Substitutions in a nanobody modelled against an EthD domain-containing protein

The target is an EthD domain-containing protein from Coleophoma.

Target sequence: MGVQMVVTIWRKDGMSREEFIDYWTKIHAPKLMNSVPALKKYVTKYTQHPLKSVETTSSEEPDGVAVFTADSKEDLDMVFQSKEFFEHVAPDNENYVKEMKTIILSDDEMVTVYERDPK

Starting nanobody, numbered sequentially along the chain: QVQLQESGGGLVQAGGSLRLSCAASGHTSSIQIMGWFRQAPGKEREFVGAIGLIIRSISYADSVKDRFTISRDNAKNTVYLEMNNLKPEDTAVYYCAARRLWSPKYGEEEKYDYWGQGTQVTVSS

A model of the two together, with the target as the first chain:
Amino acid sequence: MGVQMVVTIWRKDGMSREEFIDYWTKIHAPKLMNSVPALKKYVTKYTQHPLKSVETTSSEEPDGVAVFTADSKEDLDMVFQSKEFFEHVAPDNENYVKEMKTIILSDDEMVTVYERDPK
Amino acid sequence: QVQLQESGGGLVQAGGSLRLSCAASGHTSSIQIMGWFRQAPGKEREFVGAIGLIIRSISYADSVKDRFTISRDNAKNTVYLEMNNLKPEDTAVYYCAARRLWSPKYGEEEKYDYWGQGTQVTVSS
Repeated sequence: MGVQMVVTIWRKDGMSREEFIDYWTKIHAPKLMNSVPALKKYVTKYTQHPLKSVETTSSEEPDGVAVFTADSKEDLDMVFQSKEFFEHVAPDNENYVKEMKTIILSDDEMVTVYERDPK
Repeated sequence: QVQLQESGGGLVQAGGSLRLSCAASGHTSSIQIMGWFRQAPGKEREFVGAIGLIIRSISYADSVKDRFTISRDNAKNTVYLEMNNLKPEDTAVYYCAARRLWSPKYGEEEKYDYWGQGTQVTVSS
């Protein structure tokens, strides 16, 4: 129940995929976790998905996907529209990001096609 | 399919102020950045400033940095350009533009996917 913010990321030109994953997981994500107090209050799950198995010979292929789960769009805004995010985290994106695409998925618009019964 | 509609252009005396609005409609949830460009007669279109809609971020051209302010109204899908201390050299057609992909340089005209028709701003001396 809630929303997911799905961020698809293409790495900065001149950066290898390995360098991107290293920066993203070891520098950027800790900066976000440590600089934005609202994150732990409003985001219920944050995962990073390095796309190591995706072919890297084309700049059209993404390098990573981040997923933020929250109860509402308003809760995501408390994090990503915050002063702390603007001052400390957003400027860091230029160190490792060429382009990003963000979509927000809502459970209210979800159509379940199949789901195995829980144990 | 995003439509952008500018408003608020007009004639103003040097030293005056003007506020432009850009209302976005259609599939607006895909927009990452909205901003403003301008084109004076006989000149190339140039970046004025832009704001990030999903993550908070703002960028301005150096020539307007201390005089212009970009803001947004989330409830109305509207971005504003407040222009203060206007000069005759600010005379131009002002275009609202929007893009689906975020990247560090907001002034790269070729990366904007959607454009308004423009609104005329004329600053008299």

All structures and binding outcomes described here are computed, and none comes from an experiment.

Round 1 changes the binder from Q to N at position 32 in CDR1 and I to F at position 54 in CDR2. Q32 hydrogen bonds to the backbone and side chain of target T102, while I54 rests on T102 and bonds through its backbone to target Q81. The pair is predicted to be tolerated, without gain, and is not kept. N32 retains only the side-chain bond, and F54 additionally reaches target I104.

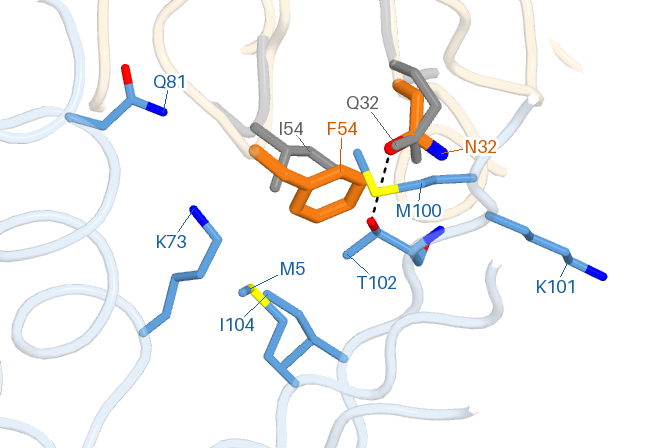
Q to N at position 32 and I to F at position 54 near target Q81, T102 and I104, with old side chains gray, new ones orange and target residues blue. These views use one predicted model apiece and draw its polar contacts as dashes; the text follows the consensus of the predictions, so the two can differ.

Round 2 makes two CDR2 substitutions, I to V at position 55 and R to T at position 56. I55 lies against target F80 and F85, while R56 pairs backbones with F80 and touches target Q81 and F86. Predicted affinity falls. V55 trades F80 for target M100, T56 only grazes the surface, and the neighboring backbone bonds to Q81 disappear. The shorter side chains may seat the loop poorly, though their effects cannot be separated.

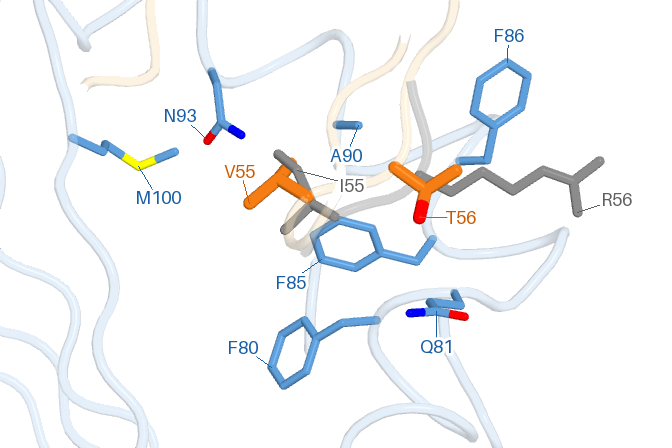
I to V at position 55 and R to T at position 56, with target F80, F85 and F86.

Round 3 substitutes L to F at position 101 in CDR3, where the leucine touches target K101. Predicted binding is essentially unchanged, and leucine stays. The ring also reaches target W10 and E99, so broader contact does not necessarily bring a gain.

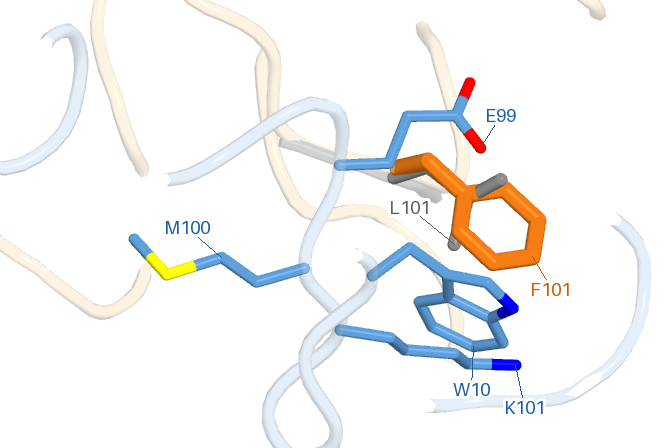
L to F at position 101, with target W10, E99 and K101.

Round 4 tests Q to N at position 32 alone, shortening the amide that bonds to target T102. The substitution is predicted to be harmless, and the starting design remains the running best. N32 hardly reaches T102, suggesting that the glutamine's hydrogen bonds contribute little net benefit.

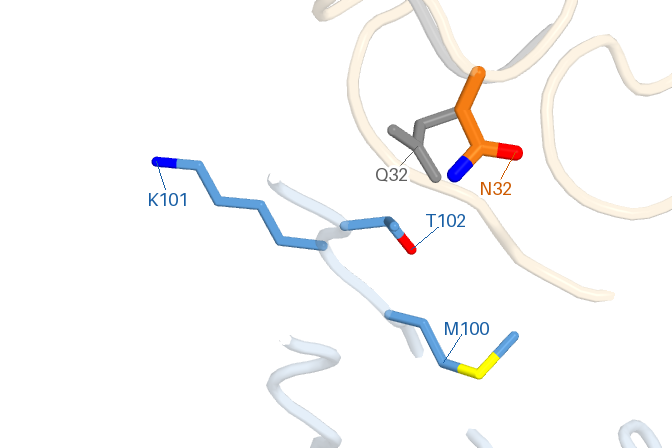
Q to N at position 32, with target K101 and T102.

Round 5 combines L to V at position 53 with R to L at position 56. The L53 backbone bonds to target Q81, and R56 contacts target F80, Q81 and F86. Predicted affinity rises, and both substitutions are carried forward. L56 preserves the arginine's contacts, while V53 only brushes Q81. Binder I58 now meets F86, and binder Q32 gains contact with target K101 but loses its bond to the side chain of target T102. Leucine may suit the aromatic surface, but neither substitution can be credited alone.

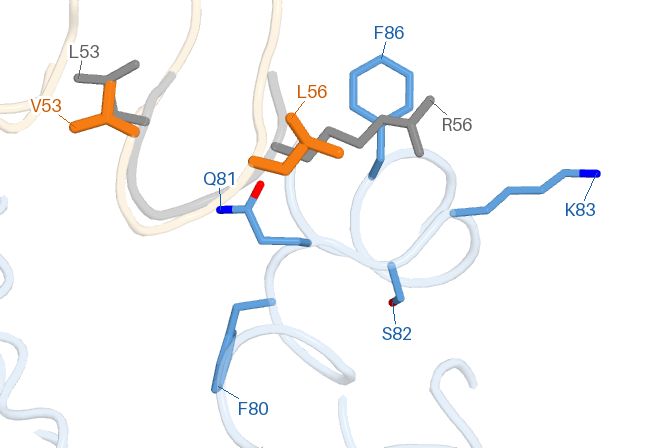
L to V at position 53 and R to L at position 56, with target F80, Q81 and F86.

Round 6 substitutes K to R at position 111 in CDR3, where the lysine forms a salt bridge with target E99. The change is computed to be favorable and joins the running best. R111 keeps the bridge, and binder S103 gains a hydrogen bond to the backbone of target K98. Arginine's broader charged group may let the loop settle more comfortably.

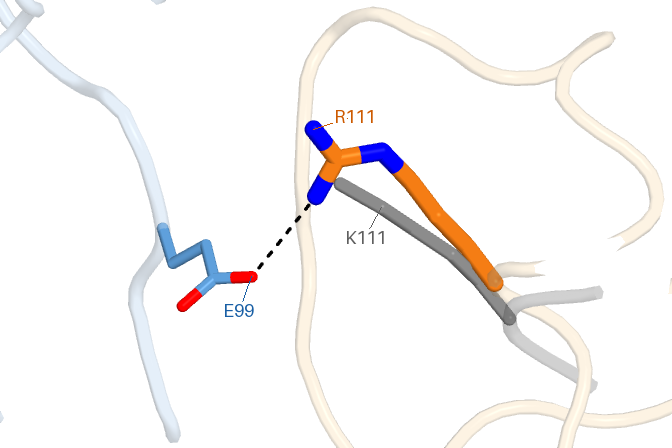
K to R at position 111, with target E99.

Round 7 introduces Q to E at position 32, where the glutamine touches target K101 and T102 and bonds to the T102 backbone. Predicted binding is stronger, and E32 is kept. It adds a bond to the T102 side chain, and the backbones of binder S30 and R100 now bond to K101. A negative charge probably helps position this target lysine.

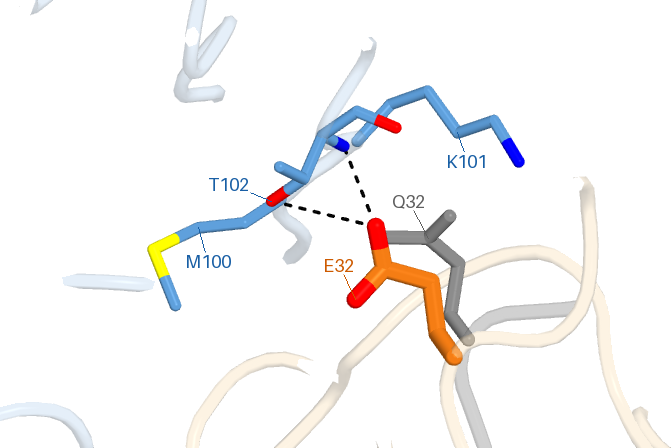
Q to E at position 32, with target K101 and T102.

Round 8 pairs R to F at position 100 with S to R at position 103. The R100 backbone bonds to target K101, and S103 bonds to the backbone of target K98. The pair is predicted to be severely damaging. F100 keeps its backbone bond, but R103 gives up the K98 bond and forms a salt bridge with target E99, while binder R111 loses its own. Competition for E99 may contribute, as may the loss of charge at position 100.

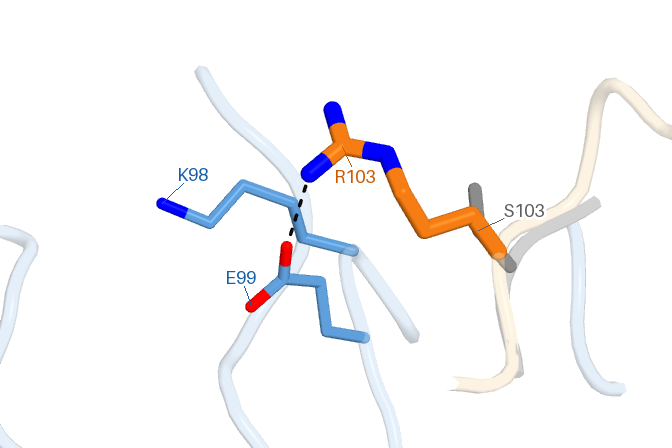
S to R at position 103, with target K98 and E99.

Round 9 makes two reversions, V to L at position 53 and R to K at position 111. In the running best, the V53 backbone bonds to target Q81 and R111 pairs with target E99. Predicted affinity holds level, and the reversions are not adopted. Both contacts persist, and binder R99 also bridges to E99, perhaps offsetting the loss of arginine at position 111.

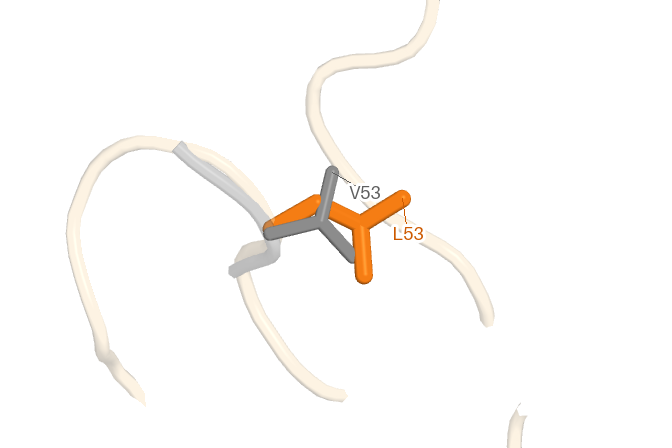
V to L at position 53, with no target residue near enough to draw.

Round 10 tries I to V at position 54 and L to R at position 56. I54 contacts target Q81 and T102, and L56 contacts target F80, Q81 and F86. The pair is computed to be neutral and is set aside. These contacts all survive, and binder R99 again bridges to target E99. Leucine at position 56 thus appears dispensable in this setting.

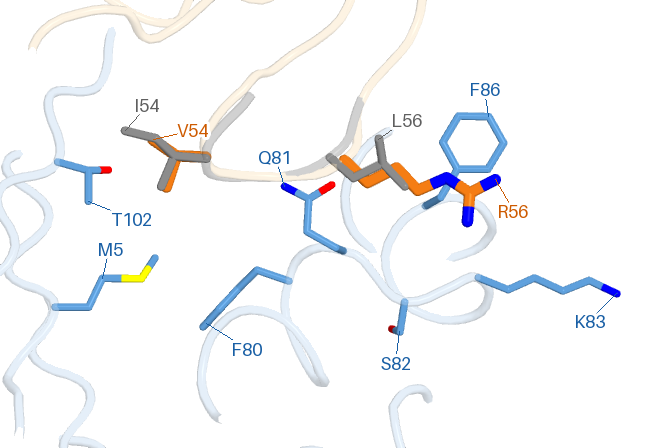
I to V at position 54 and L to R at position 56, with target Q81, F86 and T102.

Round 11 applies I to M at position 54, beside target Q81 and T102, and P to F at position 104, where the proline rests on target E94. Together they are predicted to be tolerated, leaving the running best unchanged. Each new residue keeps the same partners, suggesting room for different shapes at both sites.

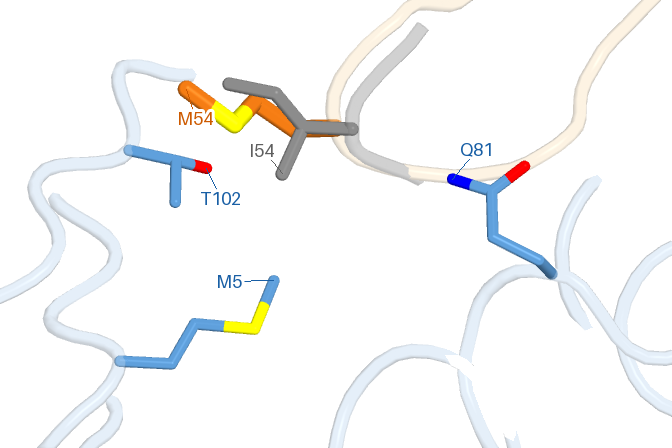
I to M at position 54, with target M5, Q81 and T102.

Round 12 combines S to H at position 57 with S to T at position 103. S57 lies at the fringe of target F86 and A90, and S103 bonds to the target K98 backbone. Predicted binding is weaker. H57 meets A90 and hydrogen bonds to target N93, but T103 exchanges the K98 bond for contact with target E99, and binder E32 loses contact with target K101. Losing the serine's bond is a plausible cause, although it is not isolated here.

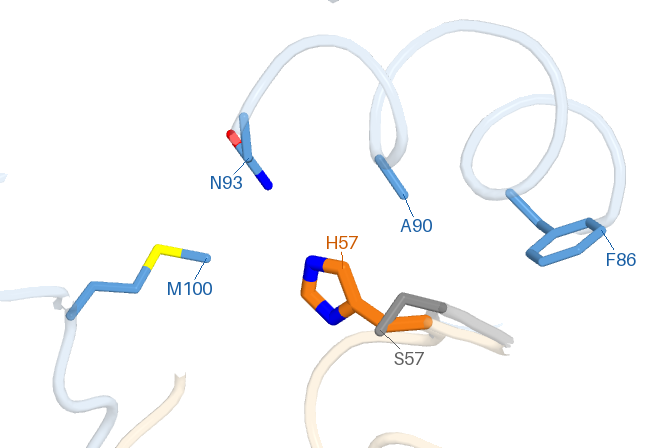
S to H at position 57, with target F86, A90 and N93.

Round 13 replaces the same K98-bonding serine on its own, with S to D at position 103. Predicted affinity falls sharply. The hydrogen bond is gone and D103 sits against target E99, where the like charges probably repel. Every replacement tried at this position loses the bond to target K98.

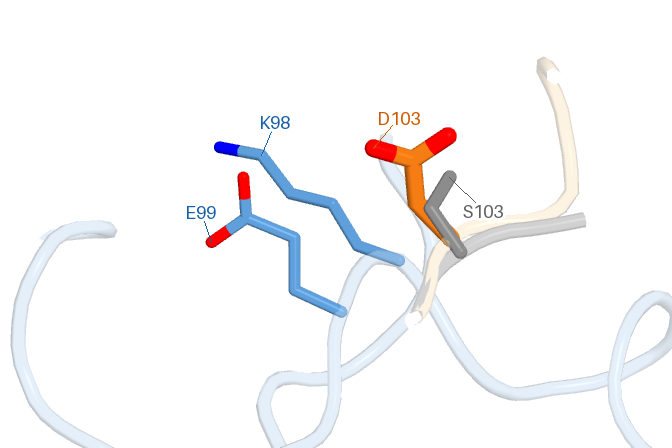
S to D at position 103, with target K98 and E99.

Round 14 substitutes W to I at position 102. The tryptophan spans target N93, V97 and M100 and pairs backbones with M100. The substitution is predicted to be harmful. I102 holds only the M100 contacts, and although binder P104 now touches N93 and V97, this apparently cannot replace the broad indole ring.

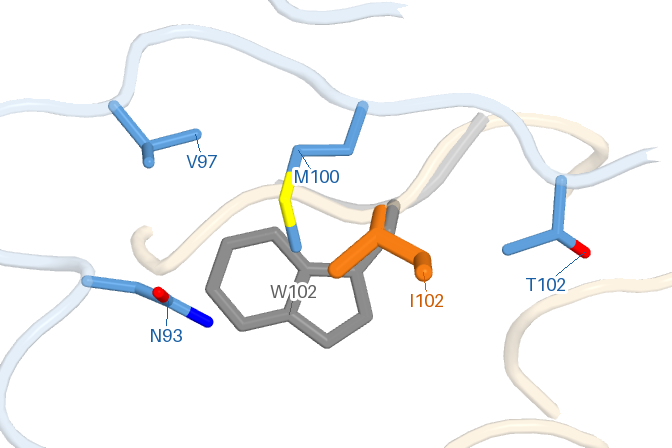
W to I at position 102, with target N93, V97 and M100.

Round 15 tests R to D at position 100, whose backbone bonds to target K101. The change is computed to be highly unfavorable. The binder shifts on the target, D100 scarcely reaches K101, and binder S30, E32 and L101 lose contacts with K101 or target T102. The original backbone bond does not explain this sensitivity, but the charge reversal may disturb the loop's conformation.

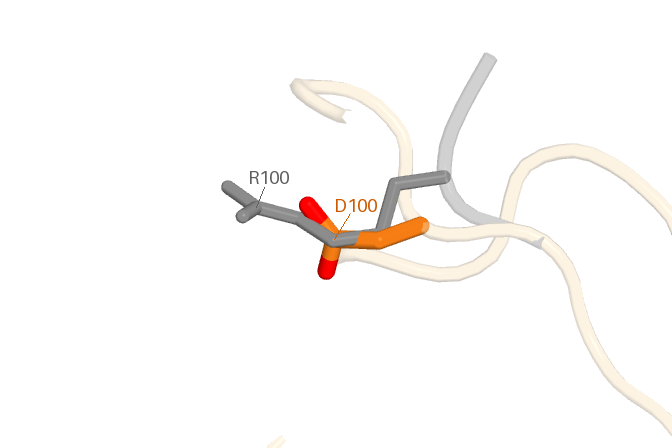
R to D at position 100, with the old binder overlaid on the new pose and no target residue near enough to draw.

Round 16 joins I to L at position 54, beside target Q81 and T102, with L to F at position 101, beside target K101. Predicted binding is about the same, and neither is retained. L54 keeps the isoleucine's contacts and F101 again extends to target W10 and E99, while binder E32 loses its bond to the T102 side chain. Both positions seem to accept other hydrophobic residues.

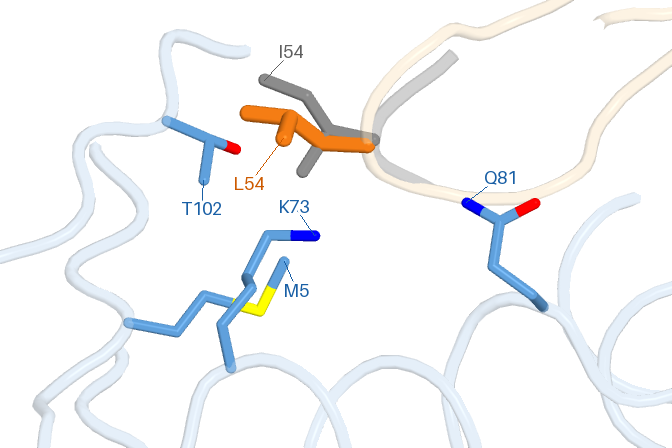
I to L at position 54, with target M5, Q81 and T102.

Round 17 makes the substitution R to K at position 100, where the backbone bonds to target K101. It is predicted to be harmless but no improvement, so arginine stays. K100 preserves the bond. Set against the aspartate and phenylalanine variants, this suggests that positive charge matters more than the exact side chain.

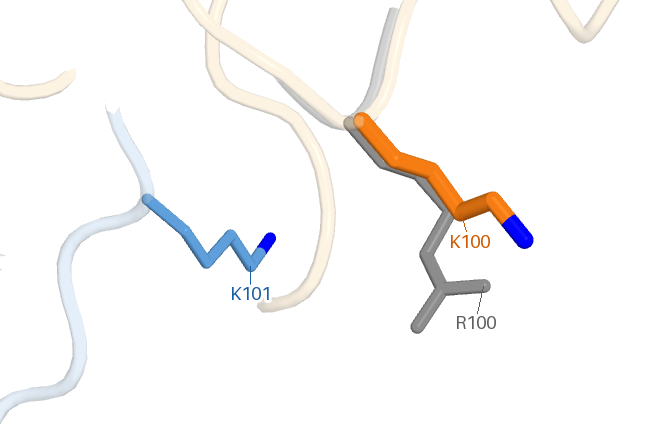
R to K at position 100, with target K101.

Round 18 introduces E to R at position 32, where the glutamate touches target K101 and hydrogen bonds to target T102. Predicted binding is much weaker. R32 still touches T102 and bonds to its backbone but leaves K101, which also loses its bonds to binder S30 and R100. Repulsion from the lysine would fit the series, in which glutamate fares best, the neutral amides are intermediate and arginine is poorest.

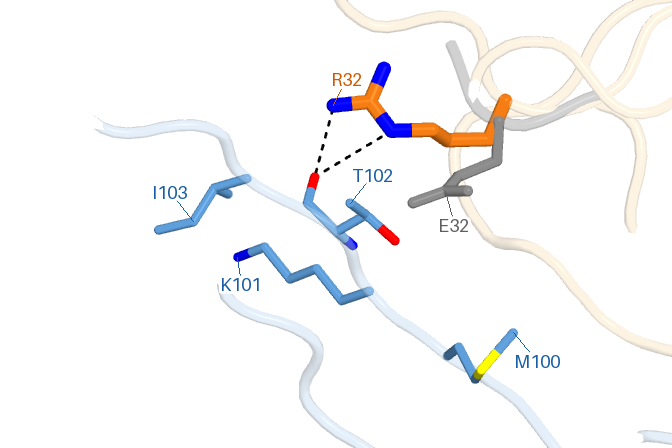
E to R at position 32, with target K101 and T102.

The best design overall is the one reached in round 7, carrying E32, V53, L56 and R111. Its predicted binding is far stronger than that of the starting nanobody, and its interface is modelled with confidence.

Final sequence: QVQLQESGGGLVQAGGSLRLSCAASGHTSSIEIMGWFRQAPGKEREFVGAIGVIILSISYADSVKDRFTISRDNAKNTVYLEMNNLKPEDTAVYYCAARRLWSPKYGEEERYDYWGQGTQVTVSS

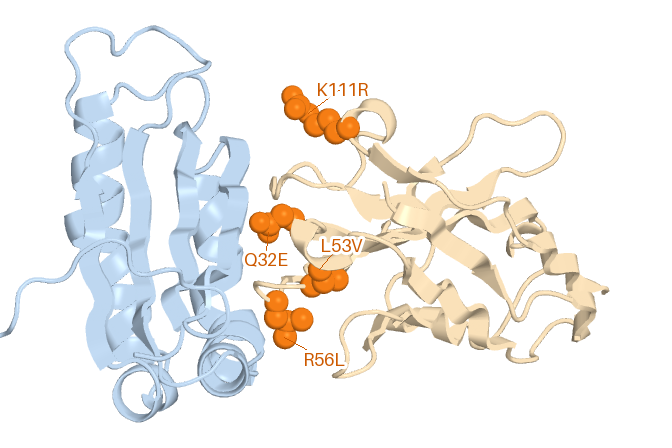
The final complex, with the target pale blue, the binder pale orange and the side chains that differ from the start as orange spheres.

The predictions favor a binder that complements the target strand from K98 to T102. This calls for an acidic residue at binder position 32 beside target K101, a basic residue at position 111 facing target E99, with arginine preferred in the direct comparison, and arginine or lysine at position 100. Tryptophan at position 102 covers target N93, V97 and M100, while a small serine at position 103 bonds to the target K98 backbone.

In CDR2, the models favor backbone bonds to target F80 and Q81, with binder I55, L56 and I58 against the aromatic surface around target F85 and F86, although arginine also fits at position 56. Binder positions 53, 54, 101 and 104 accept the hydrophobic alternatives tried. The predictions argue against positive charge at position 32, negative charge at 100 or 103, a smaller residue at 102, shortening 55 and 56 together and, less certainly, added bulk at 103.